Target, an ESAT-6-like protein from Paenibacillus: MTKIKINPEQLDEAAARFLACSQSNLDMAVELKAIIDGMSGEWEGVTRERFYQSYTGSHEQLQSVSETLKMIGEELKAISGRFRSADESS

Starting binder, a 65-residue minibinder: SILEEIEIELEELLEEVKGSPTLEKLVKVKIRIVEKLKEAGASDEEEKKFSNVFEPQMKAIREII

Folding the sequences together gives this model.
């Protein structure tokens, strides 16, 4: 390990991308559900019920992954801040 | 179909994120959702709405990798 490739600006950019992805995923879950709800007049009741039962698990998984992405983004920001503090003070 | 094209893009993205368990799970969940949407019998207009939902998310994932 002859090089350390840690750059606070790159960490901040990576953090922003994870946080944006987290929010985009939550927005997707909301928008997708809204589109599905609007389809109700075109569906048979039994097929619609099967879909929603199956979709609920996927929706929960989207929320869970979104939280993980947010935690990763927040951790990258914390690491960046610690590197910036080490550089600026002693 | 529009959803089939999205599924193909998600499968390609799954290979791109290979090695990242969190991103793999995210993409796999989206593929599962697309498969279920294909079974729902959505109209072309509804499939376009779904496409508009999936495109920004795929872009956000690619910006991470």
């Amino acid at each position: 390990m002859t090089k350390i490739k840690i750059n606070p600006e790159q960490l901040d950019e990576a953090a922003a991308r994870f946080l944006a992805c987290s929010q985009s995923n939550l927005d997707m879950a909301v928008e997708l559900k809204a589109i599905i709800d609007g389809m109700s007049g075109e569906w048979e009741g039994v097929t619609r019920e099967r879909f929603y039962q199956s979709y609920t698990g996927s929706h929960e998984q989207l929320q869970s992954v979104s939280e993980t992405l947010k935690m990763i983004g927040e951790e990258l920001k914390a690491i960046s801040g610690r590197f910036r503090s080490a550089d600026e003070s002693s | 179909s529009i959803l089939e094209e999205i599924e193909i893009e998600l499968e390609e993205l799954l290979e791109e994120v290979k090695g990242s368990p969190t991103l793999e799970k995210l993409v796999k969940v989206k593929i599962r959702i697309v498969e279920k949407l294909k079974e729902a019998g959505a109209s072309d207009e509804e499939e376009k709405k779904f496409s508009n939902v999936f495109e920004p998310q795929m872009k956000a994932i690619r910006e991470i990798i």

The site runs along the target's helices, where nonpolar residues such as F18, M28, L32, F51 and L69 lie among polar ones such as S24, N25 and S54. The three-helix binder initially meets it with helices 2 and 3. All structures and binding changes here are computed predictions, not experimental observations.

Binder I64, in helix 3, rests against target R17, F18 and C21. What happens to binding in the I64->V variant?

It likely goes up, and this variant becomes the current lead. Valine keeps the same neighbors, while binder L3 and L10 in helix 1 now reach target A86 and I6. The shorter side chain may let the whole binder settle more closely.

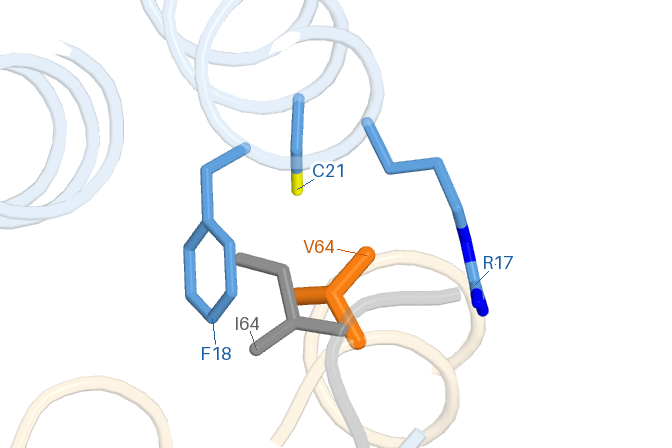
I64->V, with the old side chain in gray, the new one in orange, and target R17, F18 and C21 in blue. The close-ups each come from a single predicted structure, whose polar contacts are dashed; the text goes by what most predictions agree on, which may be fewer bonds.

Binder L37 in helix 2 touches target W43 and F51, V53 in helix 3 touches M28, E31 and L32, and V64 meets R17, F18 and C21. What's the predicted binding outcome of L37->A, V53->I and V64->I?

A large reduction, with no reliable placement on the target. Alanine may leave a gap beside the aromatic rings, but the variant also undoes the earlier gain at 64, so the blame cannot be assigned.

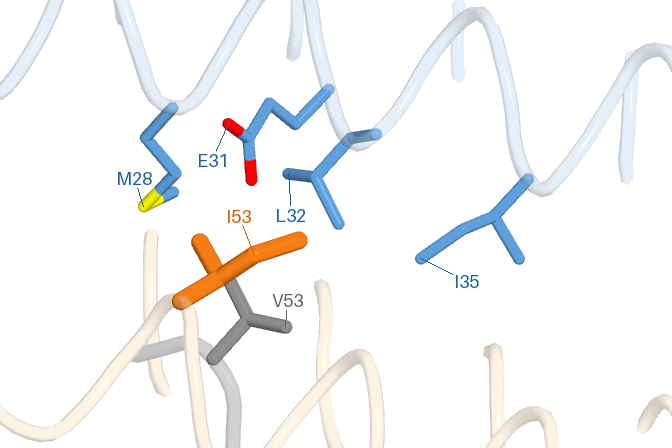
V53->I beside target M28, E31, L32 and I35.

Binder L10 contacts target I6, L11 and I79, and I61 in helix 3 contacts L69. Relative to the current lead, is the variant with L10->V and I61->L a tighter or a looser binder?

Looser, by prediction. Both positions keep their partners and L61 adds target C21, but binder Q57 loses its hydrogen bond to target N25 and L3 leaves A86. Altered side-chain shapes may disturb the fit further away.

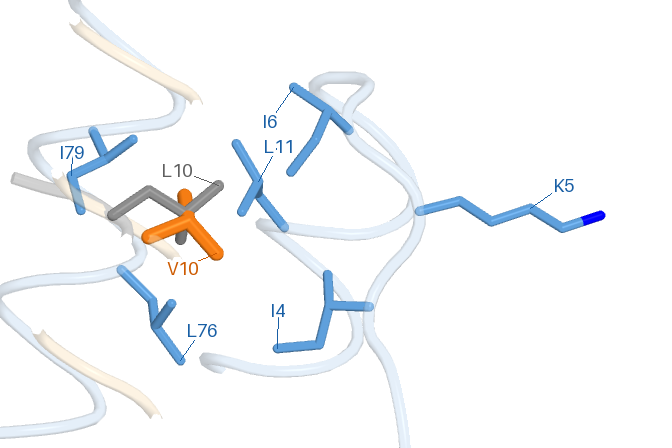
L10->V among target I4, I6, L11, L76 and I79.

Binder V17 in helix 1 lies against target F18 and I72, and F50 in helix 3 against L32 and I36. Does V17->T with F50->M make this a better binder?

No, a much worse one in the model. T17 has no lasting contact, M50 meets target L32, I35 and M39, and the binder shifts, with helix 1 losing target R82, F83 and A86. Threonine's hydroxyl plausibly suits that nonpolar spot poorly, though methionine may contribute.

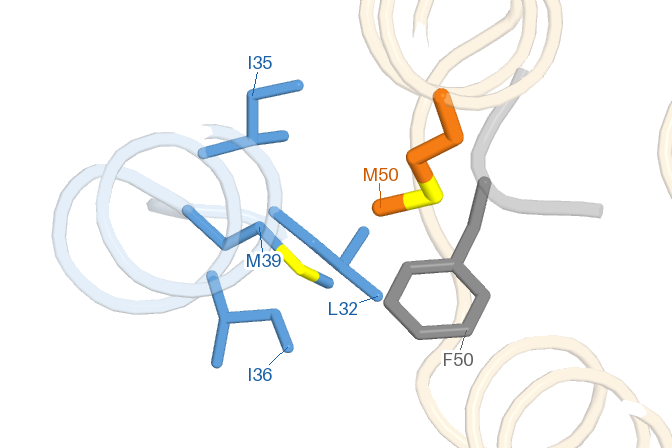
F50->M near target L32, I35, I36 and M39.

Binder L13 in helix 1 touches target E75 and L76. Q57 in helix 3 hydrogen-bonds to target S24, N25 and the C21 backbone, and leans on M28. Is the variant with L13->M and Q57->Y predicted to strengthen or weaken binding?

Predicted to weaken it greatly. The binder moves, M13 loses steady contact, and Y57 retains only target M28. A rigid ring probably cannot reproduce the hydrogen bonds of glutamine's amide, although the loss at 13 may also matter.

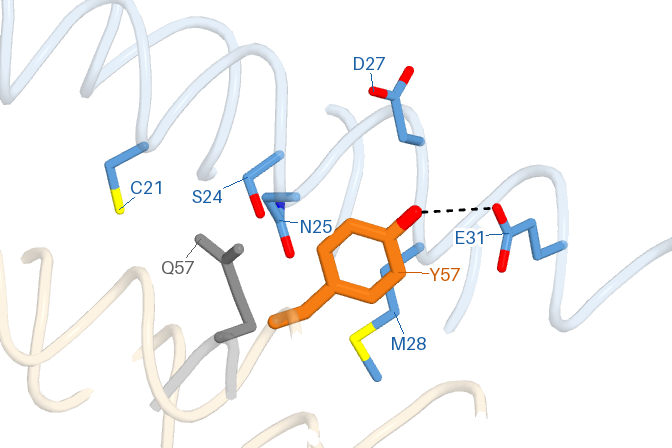
Q57->Y with target C21, S24, N25 and M28 nearby.

Binder E7 in helix 1 touches target I6, and Q57 bonds to C21, S24 and N25. How would binding shift if the binder took on E7->Q and Q57->L?

It would likely weaken sharply, and no trustworthy complex emerges. Leucine is near glutamine in size but its side chain cannot hydrogen-bond, making it the likelier cause, though E7->Q is not tested alone.

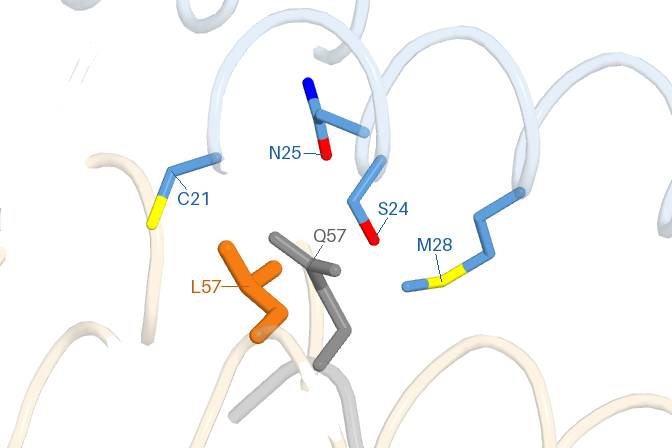
Q57->L beside target C21, S24, N25 and M28.

Binder I33 in helix 2 sits against target Y55 and S58, while Q57 has its polar partners around S24. What happens to binding with I33->Q and Q57->N?

It likely goes far down, and the binder's position becomes uncertain. Asparagine keeps the amide but is one carbon shorter, perhaps too short to reach. Glutamine at 33 also replaces a nonpolar contact with a polar group.

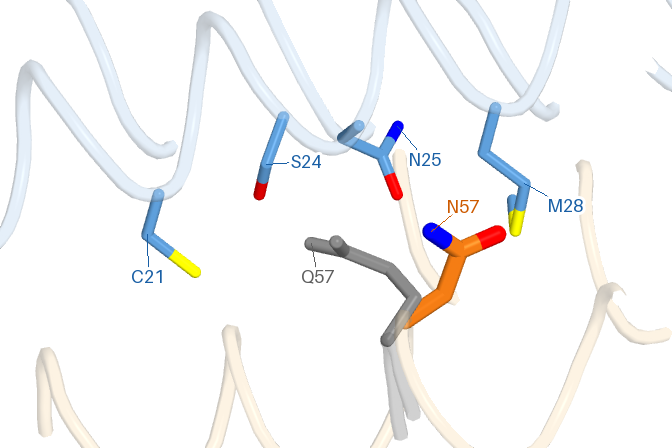
Q57->N, overlaid on the earlier design's pose, near target C21, S24, N25 and M28.

Binder V29 in helix 2 nestles against target Q61 and L62. What's the predicted binding outcome of V29->I?

A large reduction, without a dependable bound arrangement. This lone substitution adds just one carbon, which suggests that the binder sits too close to the target helix here to accept extra bulk.

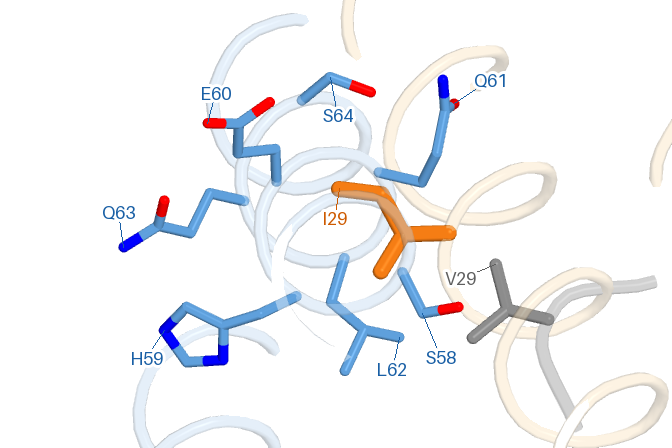
V29->I, overlaid on the earlier design's pose, beside target S58, Q61 and L62.

Binder E9 in helix 1 forms a salt bridge with target R82, K36 in helix 2 touches F51 and S54, and V53 touches M28, E31 and L32. Against the current lead, is the variant with E9->D, K36->G and V53->I tighter or looser?

Much looser, as modelled. I53 adds target I35, but D9 loses the bridge, G36 only grazes F51, and the binder shifts. Glycine also tends to destabilize helices, so several causes are plausible.

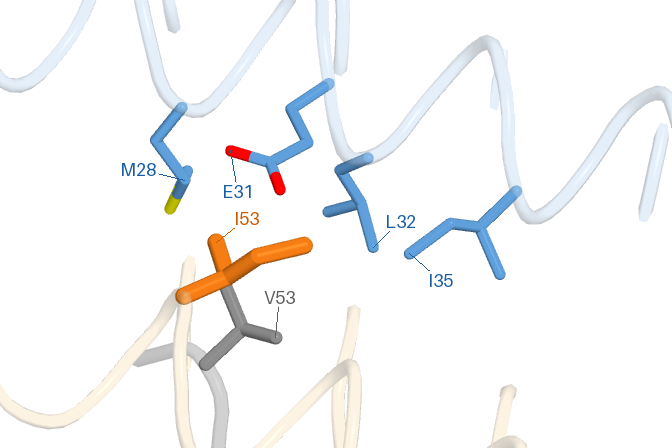
V53->I facing target M28, E31, L32 and I35.

Binder Q57 bonds to target C21, S24 and N25, and the terminal I65 just brushes M1. Does Q57->G with I65->M make a better binder?

No, the prediction is far worse. G57 manages only a backbone hydrogen bond to target S24, M65 makes no consistent contact, and the binder is displaced. Since I65 touched so little, losing the glutamine probably matters more.

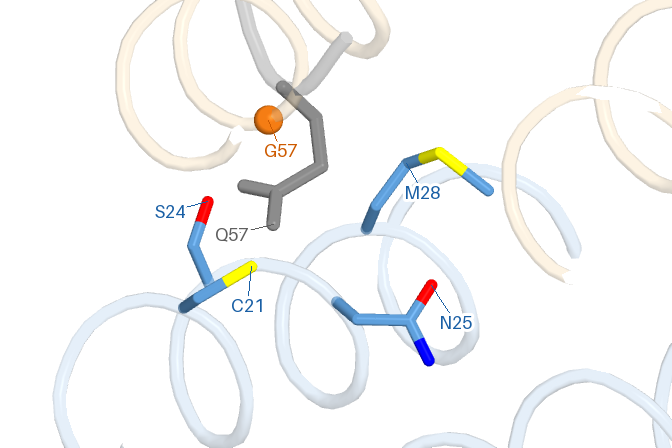
Q57->G opposite target C21, S24, N25 and M28.

Binder L37 rests on target W43 and F51. Is the L37->F variant predicted to strengthen or weaken binding?

Predicted to weaken it greatly, even though phenylalanine keeps both partners and adds target I36 and M39. Elsewhere, binder L10 leaves target I6 and Q57 loses its bond to N25. The ring may wedge the surfaces apart. Alanine here also belonged to a poor variant, so leucine may be about the size that fits.

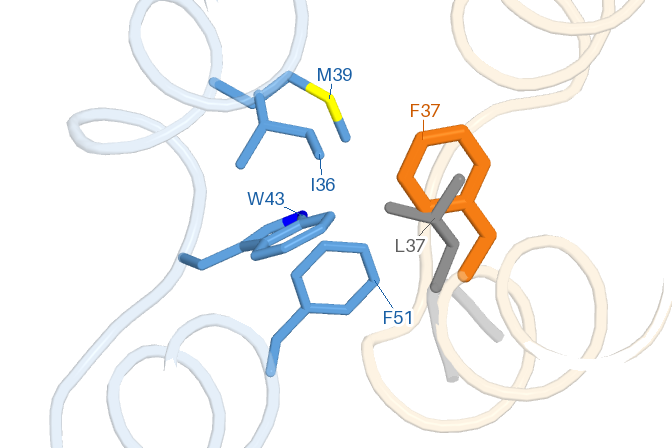
L37->F among target I36, M39, W43 and F51.

Binder V17 touches target F18 and I72, and K36 touches F51 and S54. How would binding shift with V17->I and K36->D?

It would probably strengthen, and both substitutions enter the current lead. I17 keeps the same partners, while D36 stays against target F51 and hydrogen-bonds to S54. Isoleucine may fill the nonpolar space more fully, and aspartate can accept a bond from the serine hydroxyl, but their contributions are not separated.

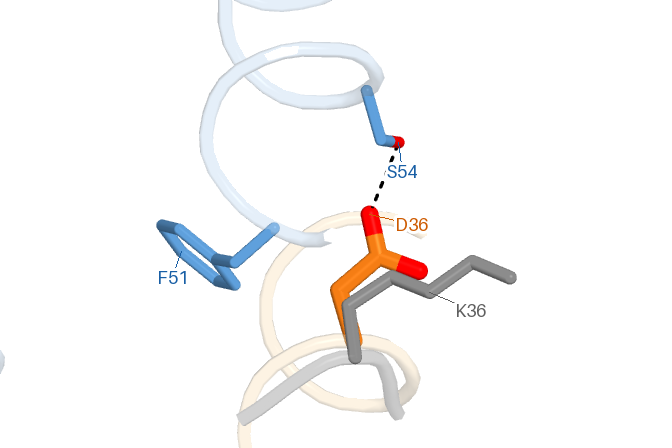
K36->D beside target F51 and S54.

Binder Q57 still bonds to target C21, S24 and N25 and touches M28. What happens to binding in the Q57->A variant?

It likely goes down steeply. A57 keeps only target M28. With nothing else substituted, this ties the loss to position 57. Alanine favors helices, so the missing reach and hydrogen bonds are the probable cause, consistent with every other replacement tried here.

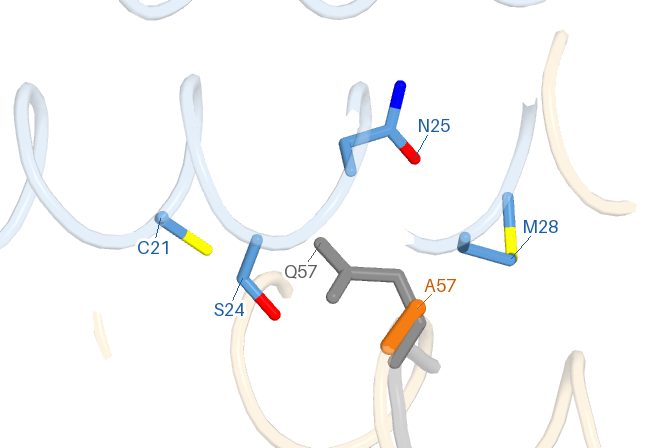
Q57->A facing target C21, S24, N25 and M28.

Binder K25 in helix 2 hydrogen-bonds to target S64 and lies against V65. What's the predicted binding outcome of K25->R?

No meaningful shift, and the current lead stays. Arginine keeps both contacts and also bonds to target T68, while binder T22 loses touch with T68. The gain and loss may cancel.

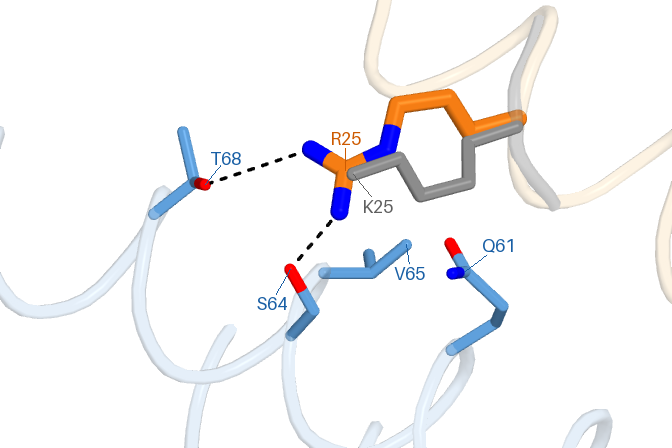
K25->R near target Q61, S64, V65 and T68.

Binder L10 contacts target I6, L11 and I79, F50 contacts L32 and I36, and A60 in helix 3 skims C21. Is the variant with L10->S, F50->P and A60->E tighter or looser than the current lead?

Looser, the model suggests. E60 gains a hydrogen bond to target S24 and P50 meets L32, I35 and M39, but S10 keeps only I6. Lost nonpolar contact and a proline within a helix could each outweigh the new bond.

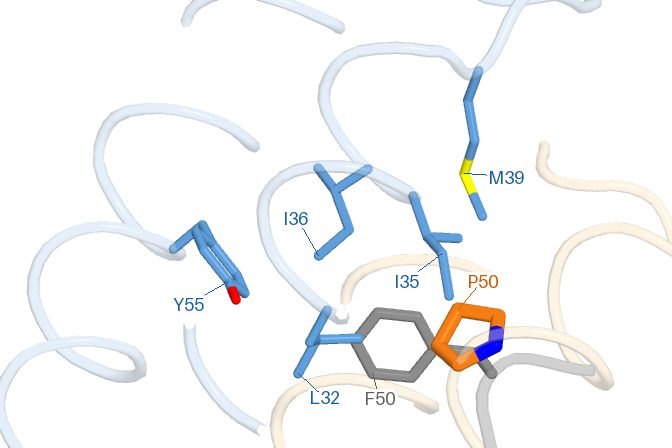
F50->P near target L32, I35, I36 and M39.

Binder E16 in helix 1 sits near the like-charged target E75, E46 in helix 3 touches M39, and F50 touches L32 and I36. Do E16->K, E46->Q and F50->H make a better binder?

No, a far worse one by prediction. K16 forms no stable pairing, Q46 keeps target M39, H50 meets L32 and I35, and the binder shifts. Polar histidine may be ill-suited to this greasy patch, cancelling any relief from removing the charge repulsion.

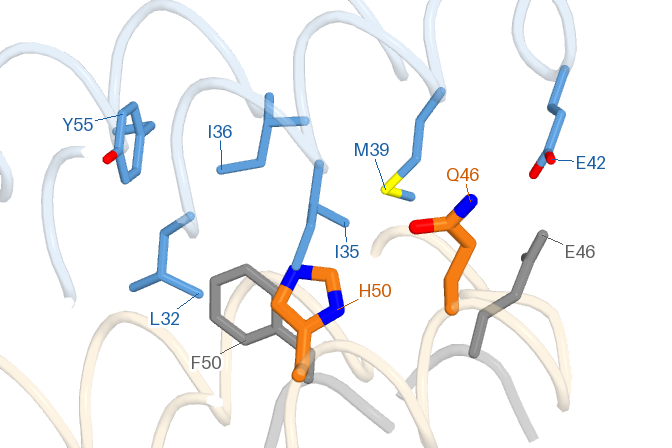
F50->H and E46->Q with target L32, I35, M39 and E42.

Binder T22 in helix 2 touches target V65, T68 and L69, and V53 now touches E31 and L32. Is the variant with T22->L and V53->I predicted to strengthen or weaken binding?

Neither; predicted binding stays about the same, so the current lead is unchanged. L22 keeps threonine's partners and I53 adds target M28. Both sites seem to tolerate larger nonpolar side chains.

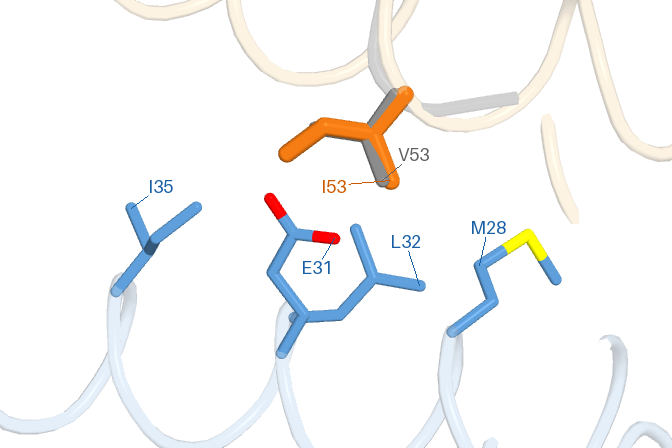
V53->I alongside target M28, E31, L32 and I35.

Binder T22 and V53 have those same partners, and F50 touches target L32 and I36. How would binding shift with T22->L, F50->V and V53->I?

It would probably strengthen, and all three substitutions join the current lead. L22 keeps its partners, V50 meets target L32 and M39, and I53 meets M28, L32 and I35, although binder Q57 loses its bond to N25. Only F50->V distinguishes this from the previous variant, so it earns the credit in this setting. A compact, branched nonpolar residue may leave room for I53 one helical turn away.

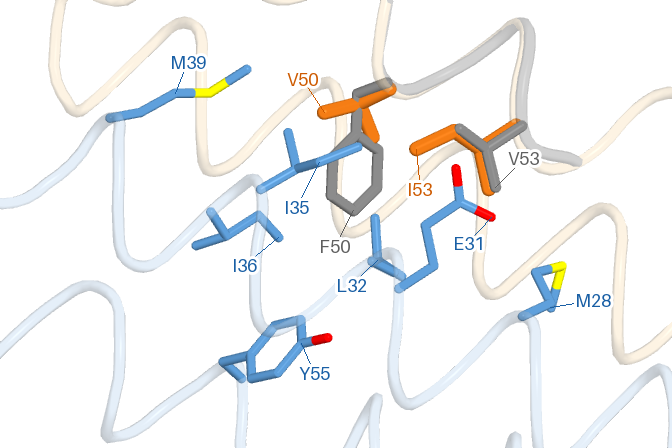
V53->I and F50->V against target M28, L32, I35 and M39.

Binder E9 forms a salt bridge with target R82, and L10 touches L11 and I79. What happens to binding with E9->A and L10->F?

It likely stays put, and neither substitution is kept. A9 only brushes target I79 and R82, while F10 adds I4 and I6. Broader nonpolar contact may offset the lost bridge, or both changes may matter little.

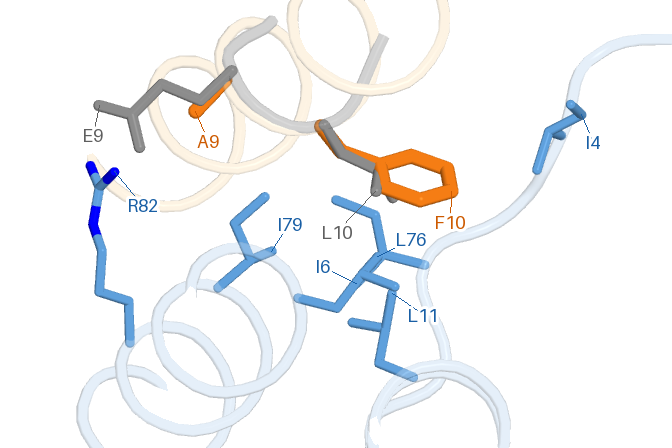
L10->F and E9->A near target I4, I6, L11, I79 and R82.

The best design overall carries V17->I, T22->L, K36->D, F50->V, V53->I and I64->V. It is predicted to bind far better than the starting binder, with a confidently modelled interface.

Final binder: SILEEIEIELEELLEEIKGSPLLEKLVKVKIRIVEDLKEAGASDEEEKKVSNIFEPQMKAIREVI

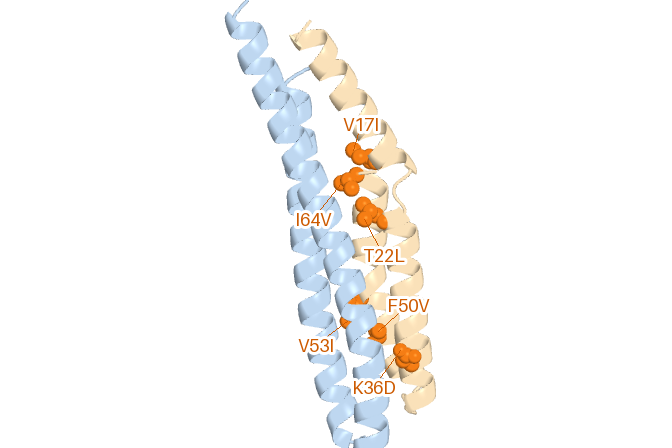
The final complex, with the target pale blue, the binder pale orange, and side chains that differ from the start as orange spheres.

What does this target want from a binder? The predictions favor closely fitted nonpolar side chains around a polar anchor. That anchor is binder Q57, hydrogen-bonded to target S24 and the C21 backbone. Every variant replacing it fares far worse.

Around it, they favor valine at binder 29 against target Q61 and L62, leucine at 37 against W43 and F51, and valine at 64 against R17, F18 and C21. Valine at 50 is favored alongside I53 and L22, with 50 and 53 covering the patch around target L32. Binder I17, against target F18 and I72, and D36, bonded to S54, are supported as a pair. Helix 1 also lays L3, I6, L10 and L13 along the target, and the variants that shift and lose its hold on R82 and F83 all do poorly.

The predictions argue against extra bulk at 29, 37 or 64 and, less certainly, against polar residues at 10, 17, 33 or 50 and glycine or proline within the helices. They favor fit over added contacts, since a side chain can touch more of the target and still lower predicted binding.